Designing a nanobody against an eL8/eL30/eS12/Gadd45 domain protein

The target is a ribosomal protein eL8/eL30/eS12/Gadd45 domain-containing protein from a Gemmatimonadota bacterium.

Target sequence: MSPRNRRADALRILGLARRAGALLLGTGAVRTGLRDGKVELVLLAEDAAPAQADKIERLLRHGEVPVRHFGRRAELGAAVGGPPYTAVGVTQDGFAVRLLRELDESAGPHAGEPRALEDDQTYAG

Starting nanobody, numbered sequentially along the chain: QVQLVESGGGLVQAEGSLRLSCLVSGDVSNIVMMGWYRQAPGKQREFVARIDASDSTAYADSVRGRFTISKDNSKKTLYLQMGSLQPEDTAVYYCRLMWDGAYWGQGTQVTVSS

Predicted complex (target, then binder):
């Protein structure tokens, strides 16, 4: 039996969360949701422009809310049936738990370290 | 059935220390994240600290440098070591668990006298 495709599973979970009304889409909605205490998890696109990612990360620096770098903007958009998104906020704890499990189990023993960008093909814009 | 039981609260003088514990009972594996919140009388519940499965931590600005979150996976216990306590730290402290959703304990009272 082949190993699970955790990237595809995470994108599928995002699609389910969108249909359940459990997502905030785009940097504006995510920033508003963070200020209102509505967000359980933030996904930042791997190809987000550094300035855009920084706007979100400053709100998360001392944060209650976890952040994960996952998916290209186009992949996040496709998963939720929308345009490319720099940021997606997850507003329901059940979906946040499922996503964190998929993302952290695929991250290996170095989860929580600053990511080195040189070999993971993260692209500016 | 998953339950969270906080303990270790009590009355302490300003500049004192307390260690809170949160025991997770039930058949729980692969915990995603645990944390501490607090609620002072007449205020909204606020974030204190969290720790994830990889031991990455985060703290509210008001407690950074004074409080330390930790866990012991073999004992299924979350800890909050609280130092340099001030009257403003007086609150009910709640444990939060993220496992297959979010769970909350019933809370333990911490009272810091001047």
């Amino acid at each position: 039996m082949s190993p699970r495709n955790r990237r595809a599973d995470a994108l599928r979970i995002l699609g389910l969360a969108r249909r359940a009304g459990a997502l905030l889409l785009g940097t504006g909605a995510v920033r508003t949701g963070l200020r209102d205490g509505k967000v359980e998890l933030v996904l930042l696109a791997e190809d987000a422009a550094p300035a855009q990612a920084d706007k979100i990360e400053r709100l998360l620096r001392h944060g209650e809310v976890p952040v994960r770098h996952f998916g290209r903007r186009a992949e996040l958009g496709a998963a939720v049936g929308g345009p490319p998104y720099t940021a997606v906020g997850v507003t329901q704890d059940g979906f946040a738990v499922r996503l964190l499990r998929e993302l952290d189990e695929s991250a290996g023993p170095h989860a929580g370290e600053p990511r080195a960008l040189e070999d993971d093909q993260t692209y500016a814009g | 059935q998953v339950q969270l039981v906080e303990s270790g609260g009590g009355l302490v003088q300003a500049e004192g220390s307390l260690r809170l514990s949160c025991l997770v009972s039930g058949d729980v594996s692969n915990i995603v994240m645990m944390g501490w919140y607090r609620q002072a009388p007449g205020k909204q519940r606020e974030f204190v600290a969290r720790i994830d499965a990889s031991d990455s931590t985060a703290y509210a600005d008001s407690v950074r440098g004074r409080f330390t979150i930790s866990k012991d996976n073999s004992k299924k216990t979350l800890y909050l070591q609280m130092g340099s306590l001030q009257p403003e730290d007086t609150a009910v402290y709640y444990c939060r668990l993220m496992w297959d959703g979010a769970y909350w304990g019933q809370g333990t009272q911490v009272t810091v006298s001047s």

All structures and outcomes here are computed predictions about the binding interface, not measurements.

1. The first candidate is G101R, in the binder's CDR3, where Gly101 only grazes the target's Asp93 and Val97. With this replacement, the target is predicted to find the binder a tighter partner. The new arginine grazes the same residues, so the contacts do not explain the gain, though a positive charge near Asp93 may help. G101R is carried forward.

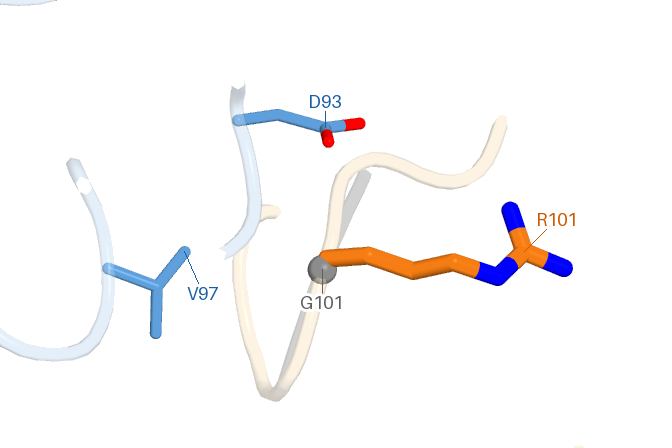
G101R beside the target's Asp93 and Val97, with the old side chain in gray, the new one in orange and target residues in blue. In every panel, a dashed line is a polar contact in that particular model; the description keeps to bonds found in a majority of the models.

2. Next comes A102Y, also in CDR3. The binder's Ala102 rests against the target's Asp93 and hydrogen-bonds to it through the backbone. In silico, affinity falls far below that of the running best. Tyrosine keeps those contacts and reaches the target's Glu40, but the pose shifts. In CDR2, Arg50 leaves the target's Pro66, and Asp52 loses its salt bridge to the target's Arg68. The ring probably needs more room than this site offers.

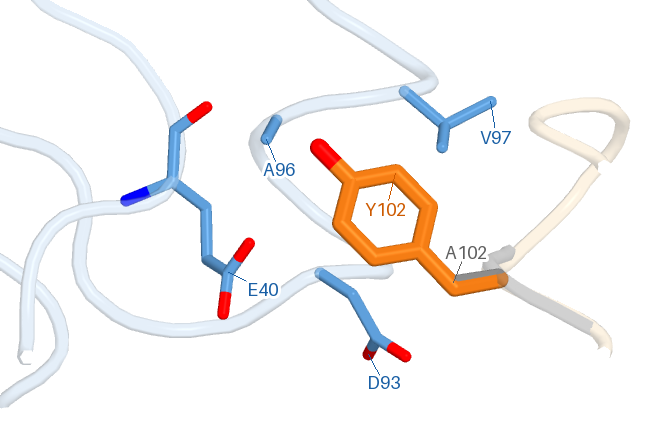
A102Y with the target's Glu40, Asp93, Ala96 and Val97, the old binder laid onto the new pose.

3. D52E lengthens the binder's Asp52, the CDR2 residue that forms a salt bridge with the target's Arg68. The replacement strengthens predicted binding. Glutamate keeps the bridge, although it also lies near the like charge of the target's Asp104. Its extra methylene may allow a better approach to Arg68, outweighing any repulsion. D52E joins G101R in the running best.

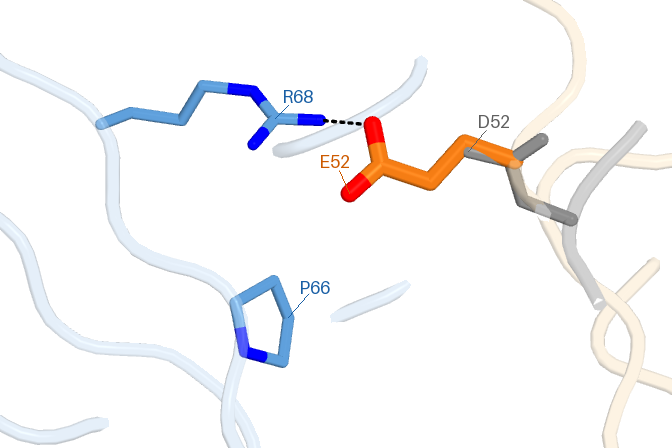
D52E with the target's Pro66 and Arg68.

4. The binder is changed by M98W, in CDR3, where Met98 lies against Val97 on a target helix. What follows in the model is impaired binding. Tryptophan still touches Val97 but gains no new partner. A flexible methionine can plausibly mold itself to this surface better than a broad, rigid ring can. Met98 stays.

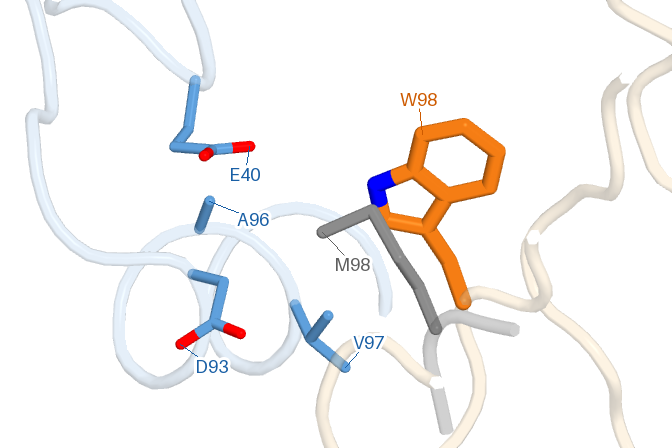
M98W with the target's Glu40, Asp93, Ala96 and Val97.

5. W99S replaces the neighboring Trp99, whose backbone hydrogen-bonds to the target's Arg101. With the running best as the baseline, predicted affinity drops sharply. Serine keeps the backbone bond, so the contacts do not account for the loss. The large ring may support the shape of CDR3, a role that a small polar side chain would fill poorly.

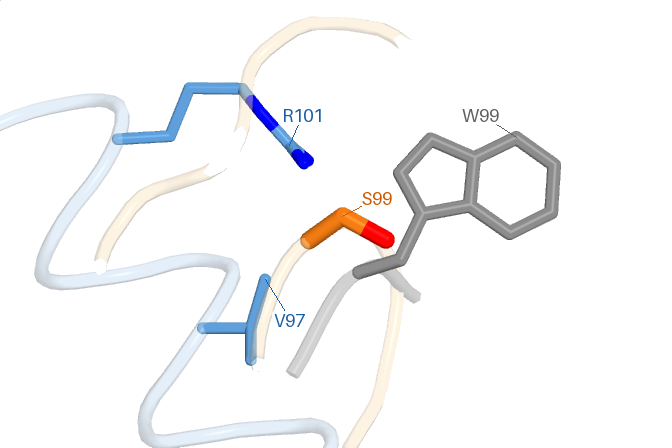
W99S with the target's Val97 and Arg101.

6. R96Y puts an uncharged aromatic residue at the base of CDR3, where the binder's Arg96 forms a salt bridge with the target's Glu40. The target is expected to find this candidate a far looser partner. No reliable pose emerges, so the tyrosine's contacts cannot be described. Losing the charge pair with Glu40 is a likely cause, and Arg96 is retained.

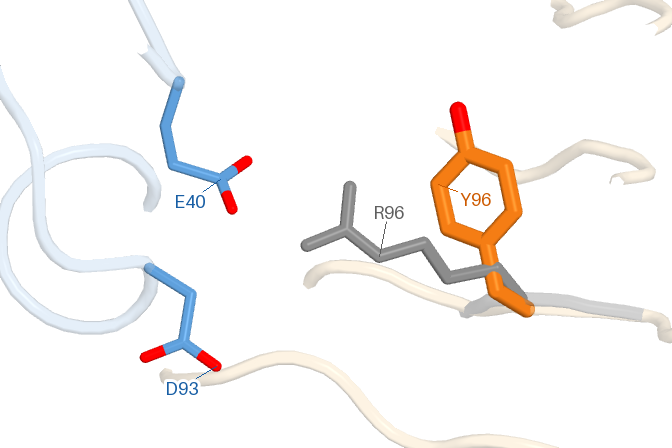
R96Y with the target's Glu40 and Asp93, the variant laid onto the earlier design's pose.

7. A102Y is tried on the binder that now carries Glu52. Ala102 still has its packing and backbone hydrogen bond with the target's Asp93. In silico, affinity declines steeply relative to the running best. Tyrosine touches Asp93 but loses the hydrogen bond, and a new contact between the binder's Met98 and the target's Leu100 does not compensate. The contacts change differently than in candidate 2, yet both results suggest that the ring is too large here.

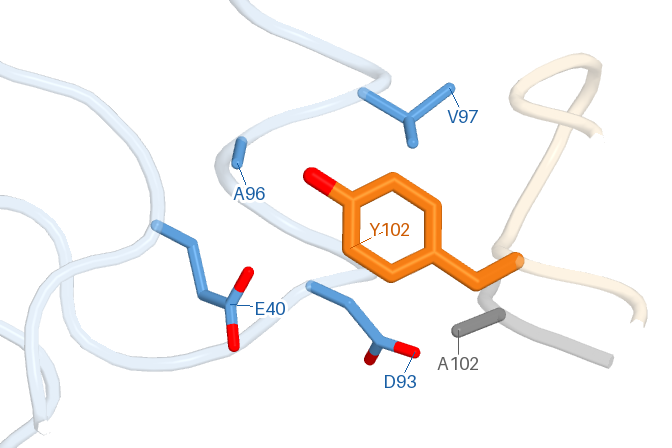
A102Y with the target's Glu40, Asp93, Ala96 and Val97.

8. D100S removes a negative charge from CDR3, where Asp100 only brushes the target's Gly94, Val97 and Arg101. The replacement leaves predicted binding about as it is. Serine still brushes Gly94 and Val97, though no longer Arg101. The aspartate's charge apparently contributes little, despite the arginine nearby. The running best keeps Asp100.

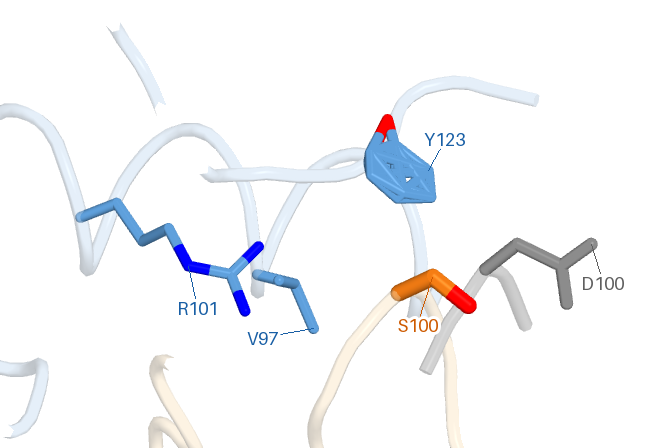
D100S with the target's Val97, Arg101 and Tyr123.

9. The binder is changed by D55G, at a CDR2 position where Asp55 has no lasting contact with the target. The model shows essentially no net effect on binding. Glycine makes no lasting contact either, so this part of the loop probably lies outside the working interface. The replacement is not kept.

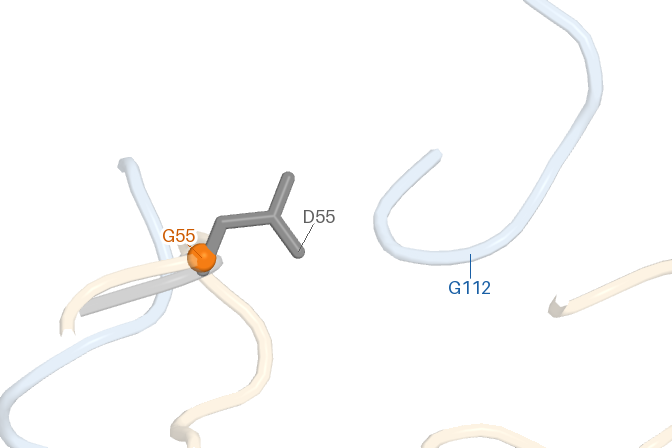
D55G with the target's Gly112.

10. Y59L exchanges an aromatic side chain for an aliphatic one at the end of CDR2, where Tyr59 makes only glancing contact with the target's His62. Measured against the running best, predicted affinity stays near baseline. The pose shifts, but leucine meets His62 just as lightly, suggesting that the interface depends little on this ring. Tyr59 remains.

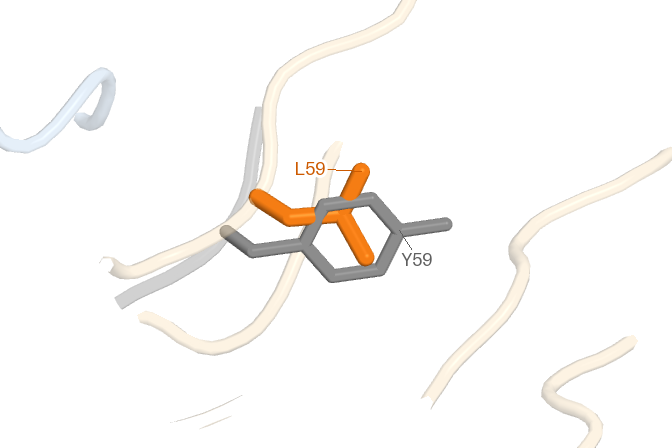
Y59L, with no target residue close enough to be drawn.

11. D100G removes the side chain of the binder's Asp100, which lightly touches the target's Gly94, Val97 and Arg101. The target is predicted to find this binder a looser partner. Glycine keeps those light contacts, but the pose shifts and the neighboring Trp99 loses its backbone hydrogen bond to the target's Arg101. Since serine is tolerated here, the likely cause is glycine's backbone freedom rather than the missing charge.

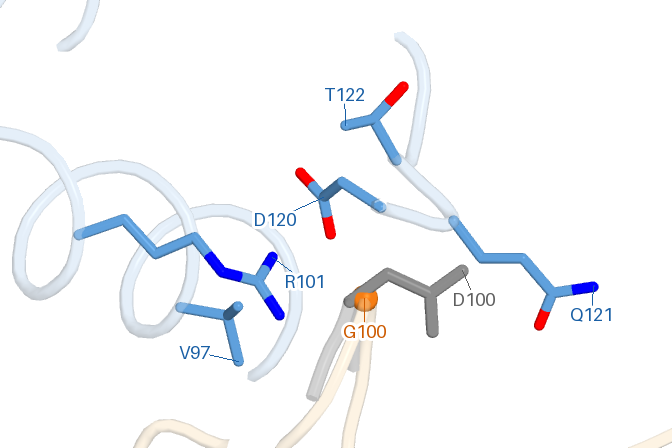
D100G with the target's Val97, Arg101, Asp120, Gln121 and Thr122, the old binder laid onto the new pose.

12. A58H enlarges a CDR2 residue, Ala58, that sits against Gly63 in a target loop. In silico, affinity improves over the running best. Histidine sits against the same glycine and gains no new partner. Because glycine has no side chain, it leaves the loop's backbone exposed, and a flat ring may cover that surface better than a methyl group does. A58H is carried forward with G101R and D52E.

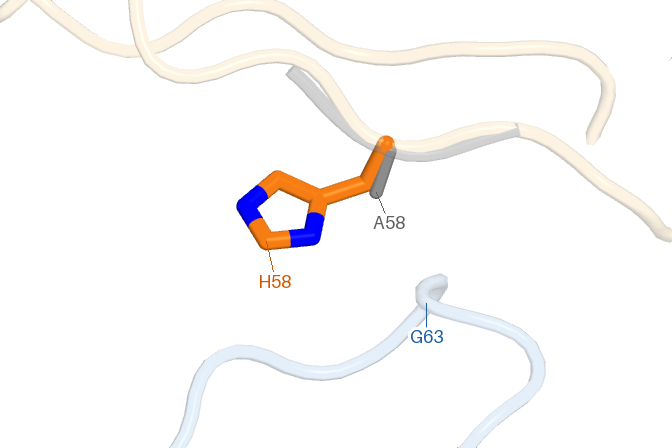
A58H with the target's Gly63, the old binder laid onto the new pose.

13. R96K substitutes one basic residue for another at the binder's Arg96, the salt-bridge partner of the target's Glu40. The replacement weakens predicted binding. Lysine still forms the bridge, but the pose shifts. Charge seems to be only part of the requirement: lysine fares less badly than tyrosine, yet arginine's reach and flat guanidinium group probably fit Glu40 best.

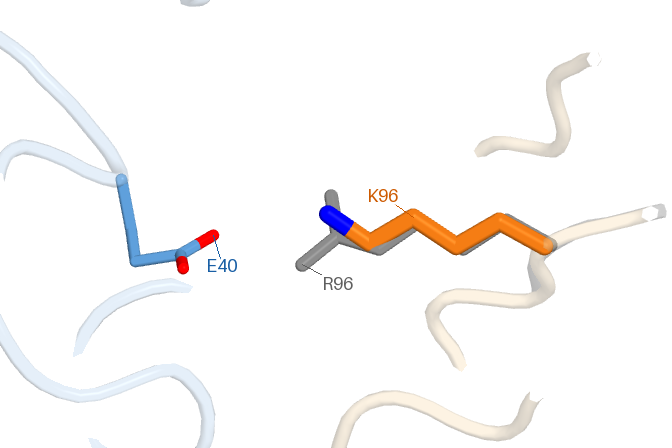
R96K with the target's Glu40.

14. The binder is changed by R50L, in CDR2. Arg50 hydrogen-bonds to the backbone of the target's Gly63 and Glu64 and lies against Pro66. What follows in the model is severely impaired binding. Leucine merely touches Glu64, and the pose shifts. In the binder's framework, Phe47 loses contact with the target's Gly63, while Asp61 settles against the target's His62. The exposed backbone of this loop probably needs hydrogen-bond donors, which leucine's side chain lacks.

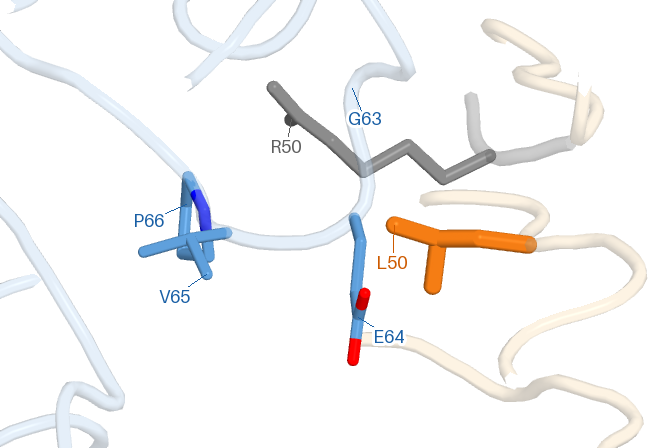
R50L with the target's Gly63, Glu64, Val65 and Pro66.

15. D100N turns the binder's Asp100 into an amide of similar size, at the position that skims the target's Gly94, Val97 and Arg101. With the running best as the baseline, predicted affinity is about unchanged. Asparagine skims the same residues. Like serine, it suggests that a negative charge is dispensable here. The running best is unaltered.

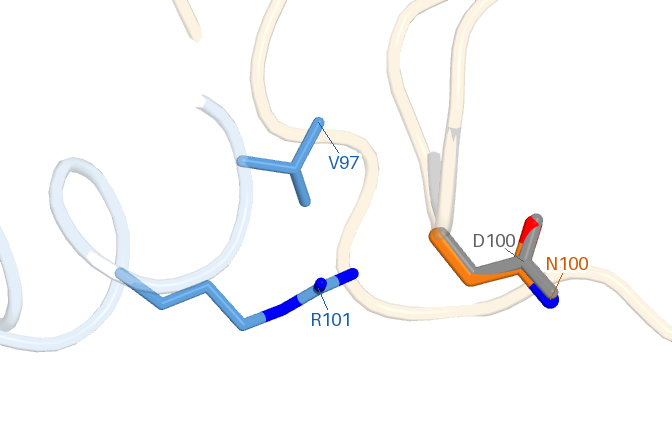
D100N with the target's Val97 and Arg101.

16. N30G removes a side chain in CDR1, where the backbone of Asn30 hydrogen-bonds to the target's Arg101. The target is expected to find this binder a largely unchanged partner. Glycine makes the same bond, which plausibly explains why the side chain can be spared. With no clear gain, Asn30 stays.

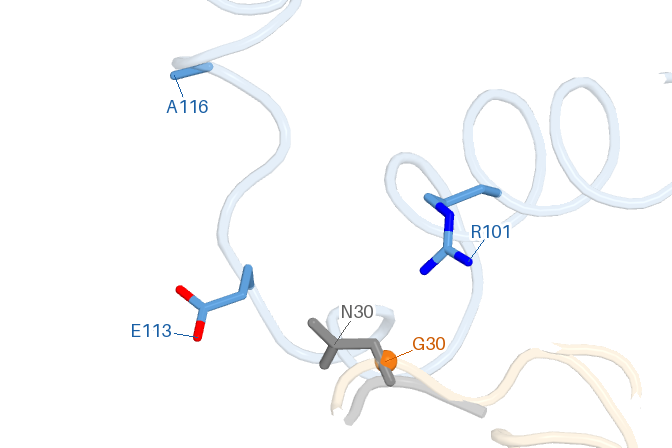
N30G with the target's Arg101, Glu113 and Ala116.

17. D100G is tried on the binder that now carries His58. Asp100 is still in faint contact with the target's Gly94, Val97 and Arg101. In silico, affinity declines relative to the running best. Glycine retains the faint contacts, but the binder's Trp99 again loses its backbone bond to the target's Arg101, this time without a shift in pose. The recurrence supports the idea that glycine loosens this stretch of CDR3.

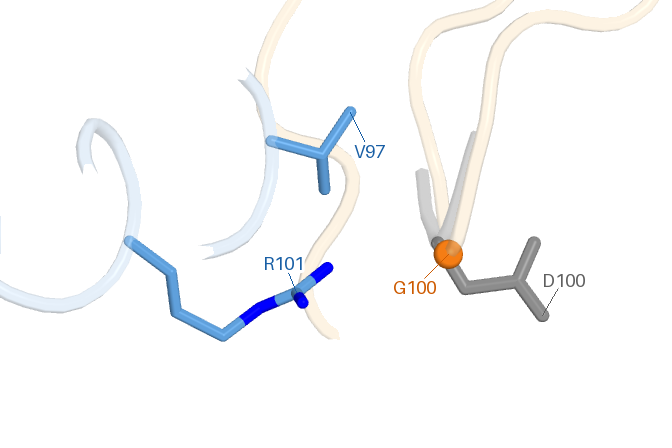
D100G with the target's Val97 and Arg101.

18. M98R introduces a positive charge at the binder's Met98, which in the running best lies against the target's Asp93 and Val97. The replacement greatly weakens predicted binding. Arginine forms salt bridges with the target's Glu40 and Asp93 and hydrogen-bonds to the Glu40 backbone, and the binder's Arg96 also pairs with Asp93. However, the pose shifts, packing against Val97 disappears, and the binder's Ala102 loses its backbone bond to Asp93. The new charge pairs apparently cannot repay the loss of that fit.

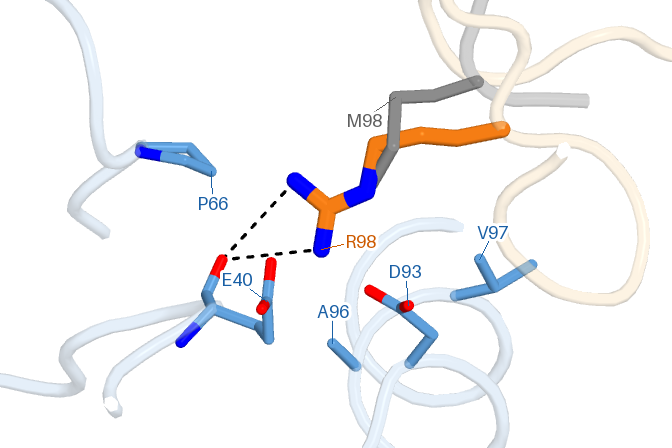
M98R with the target's Glu40, Pro66, Asp93, Ala96 and Val97.

The best design overall is candidate 12, which carries D52E, A58H and G101R. It is predicted to bind far better than the starting nanobody, and its interface is modelled with confidence.

Final sequence: QVQLVESGGGLVQAEGSLRLSCLVSGDVSNIVMMGWYRQAPGKQREFVARIEASDSTHYADSVRGRFTISKDNSKKTLYLQMGSLQPEDTAVYYCRLMWDRAYWGQGTQVTVSS

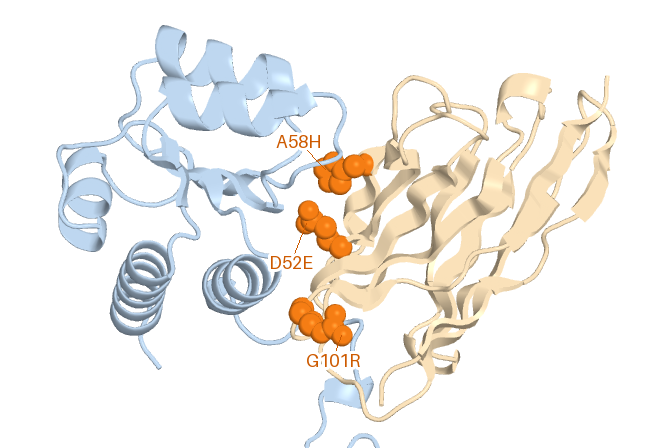
The whole final complex, with the target in pale blue, the binder in pale orange and the side chains that differ from the start as orange spheres.

Along the target's loop from His62 to Pro66, the predictions favor hydrogen-bond donation and close packing. The binder needs arginine at position 50 to engage the Gly63 and Glu64 backbone, and histidine at 58 covers Gly63 better than alanine. The binder's Phe47, Met33 and Asp61 also contact this loop, though they remain untested. On the target's strands, the predictions favor specific charge partners: glutamate at binder position 52 for Arg68, and arginine at 96 for Glu40.

Against the target's helix from Asp93 to Arg101, the favored CDR3 has a flexible, nonpolar methionine at 98, tryptophan at 99, arginine rather than glycine at 101, and a small alanine at 102. In CDR1, the Asn30 backbone bonds to the target's Arg101, and the untested Val32 lies against the target's Leu100 and Arg101. Binder positions 30, 55 and 59 tolerate the replacements tried, and 100 accepts serine or asparagine.

The predictions argue against tryptophan or arginine at binder position 98, tyrosine at 102, serine at 99, glycine at 100, and giving up arginine at 50 or 96. They favor a binder that preserves its backbone hydrogen bonds and close fit over one that gains salt bridges at their expense.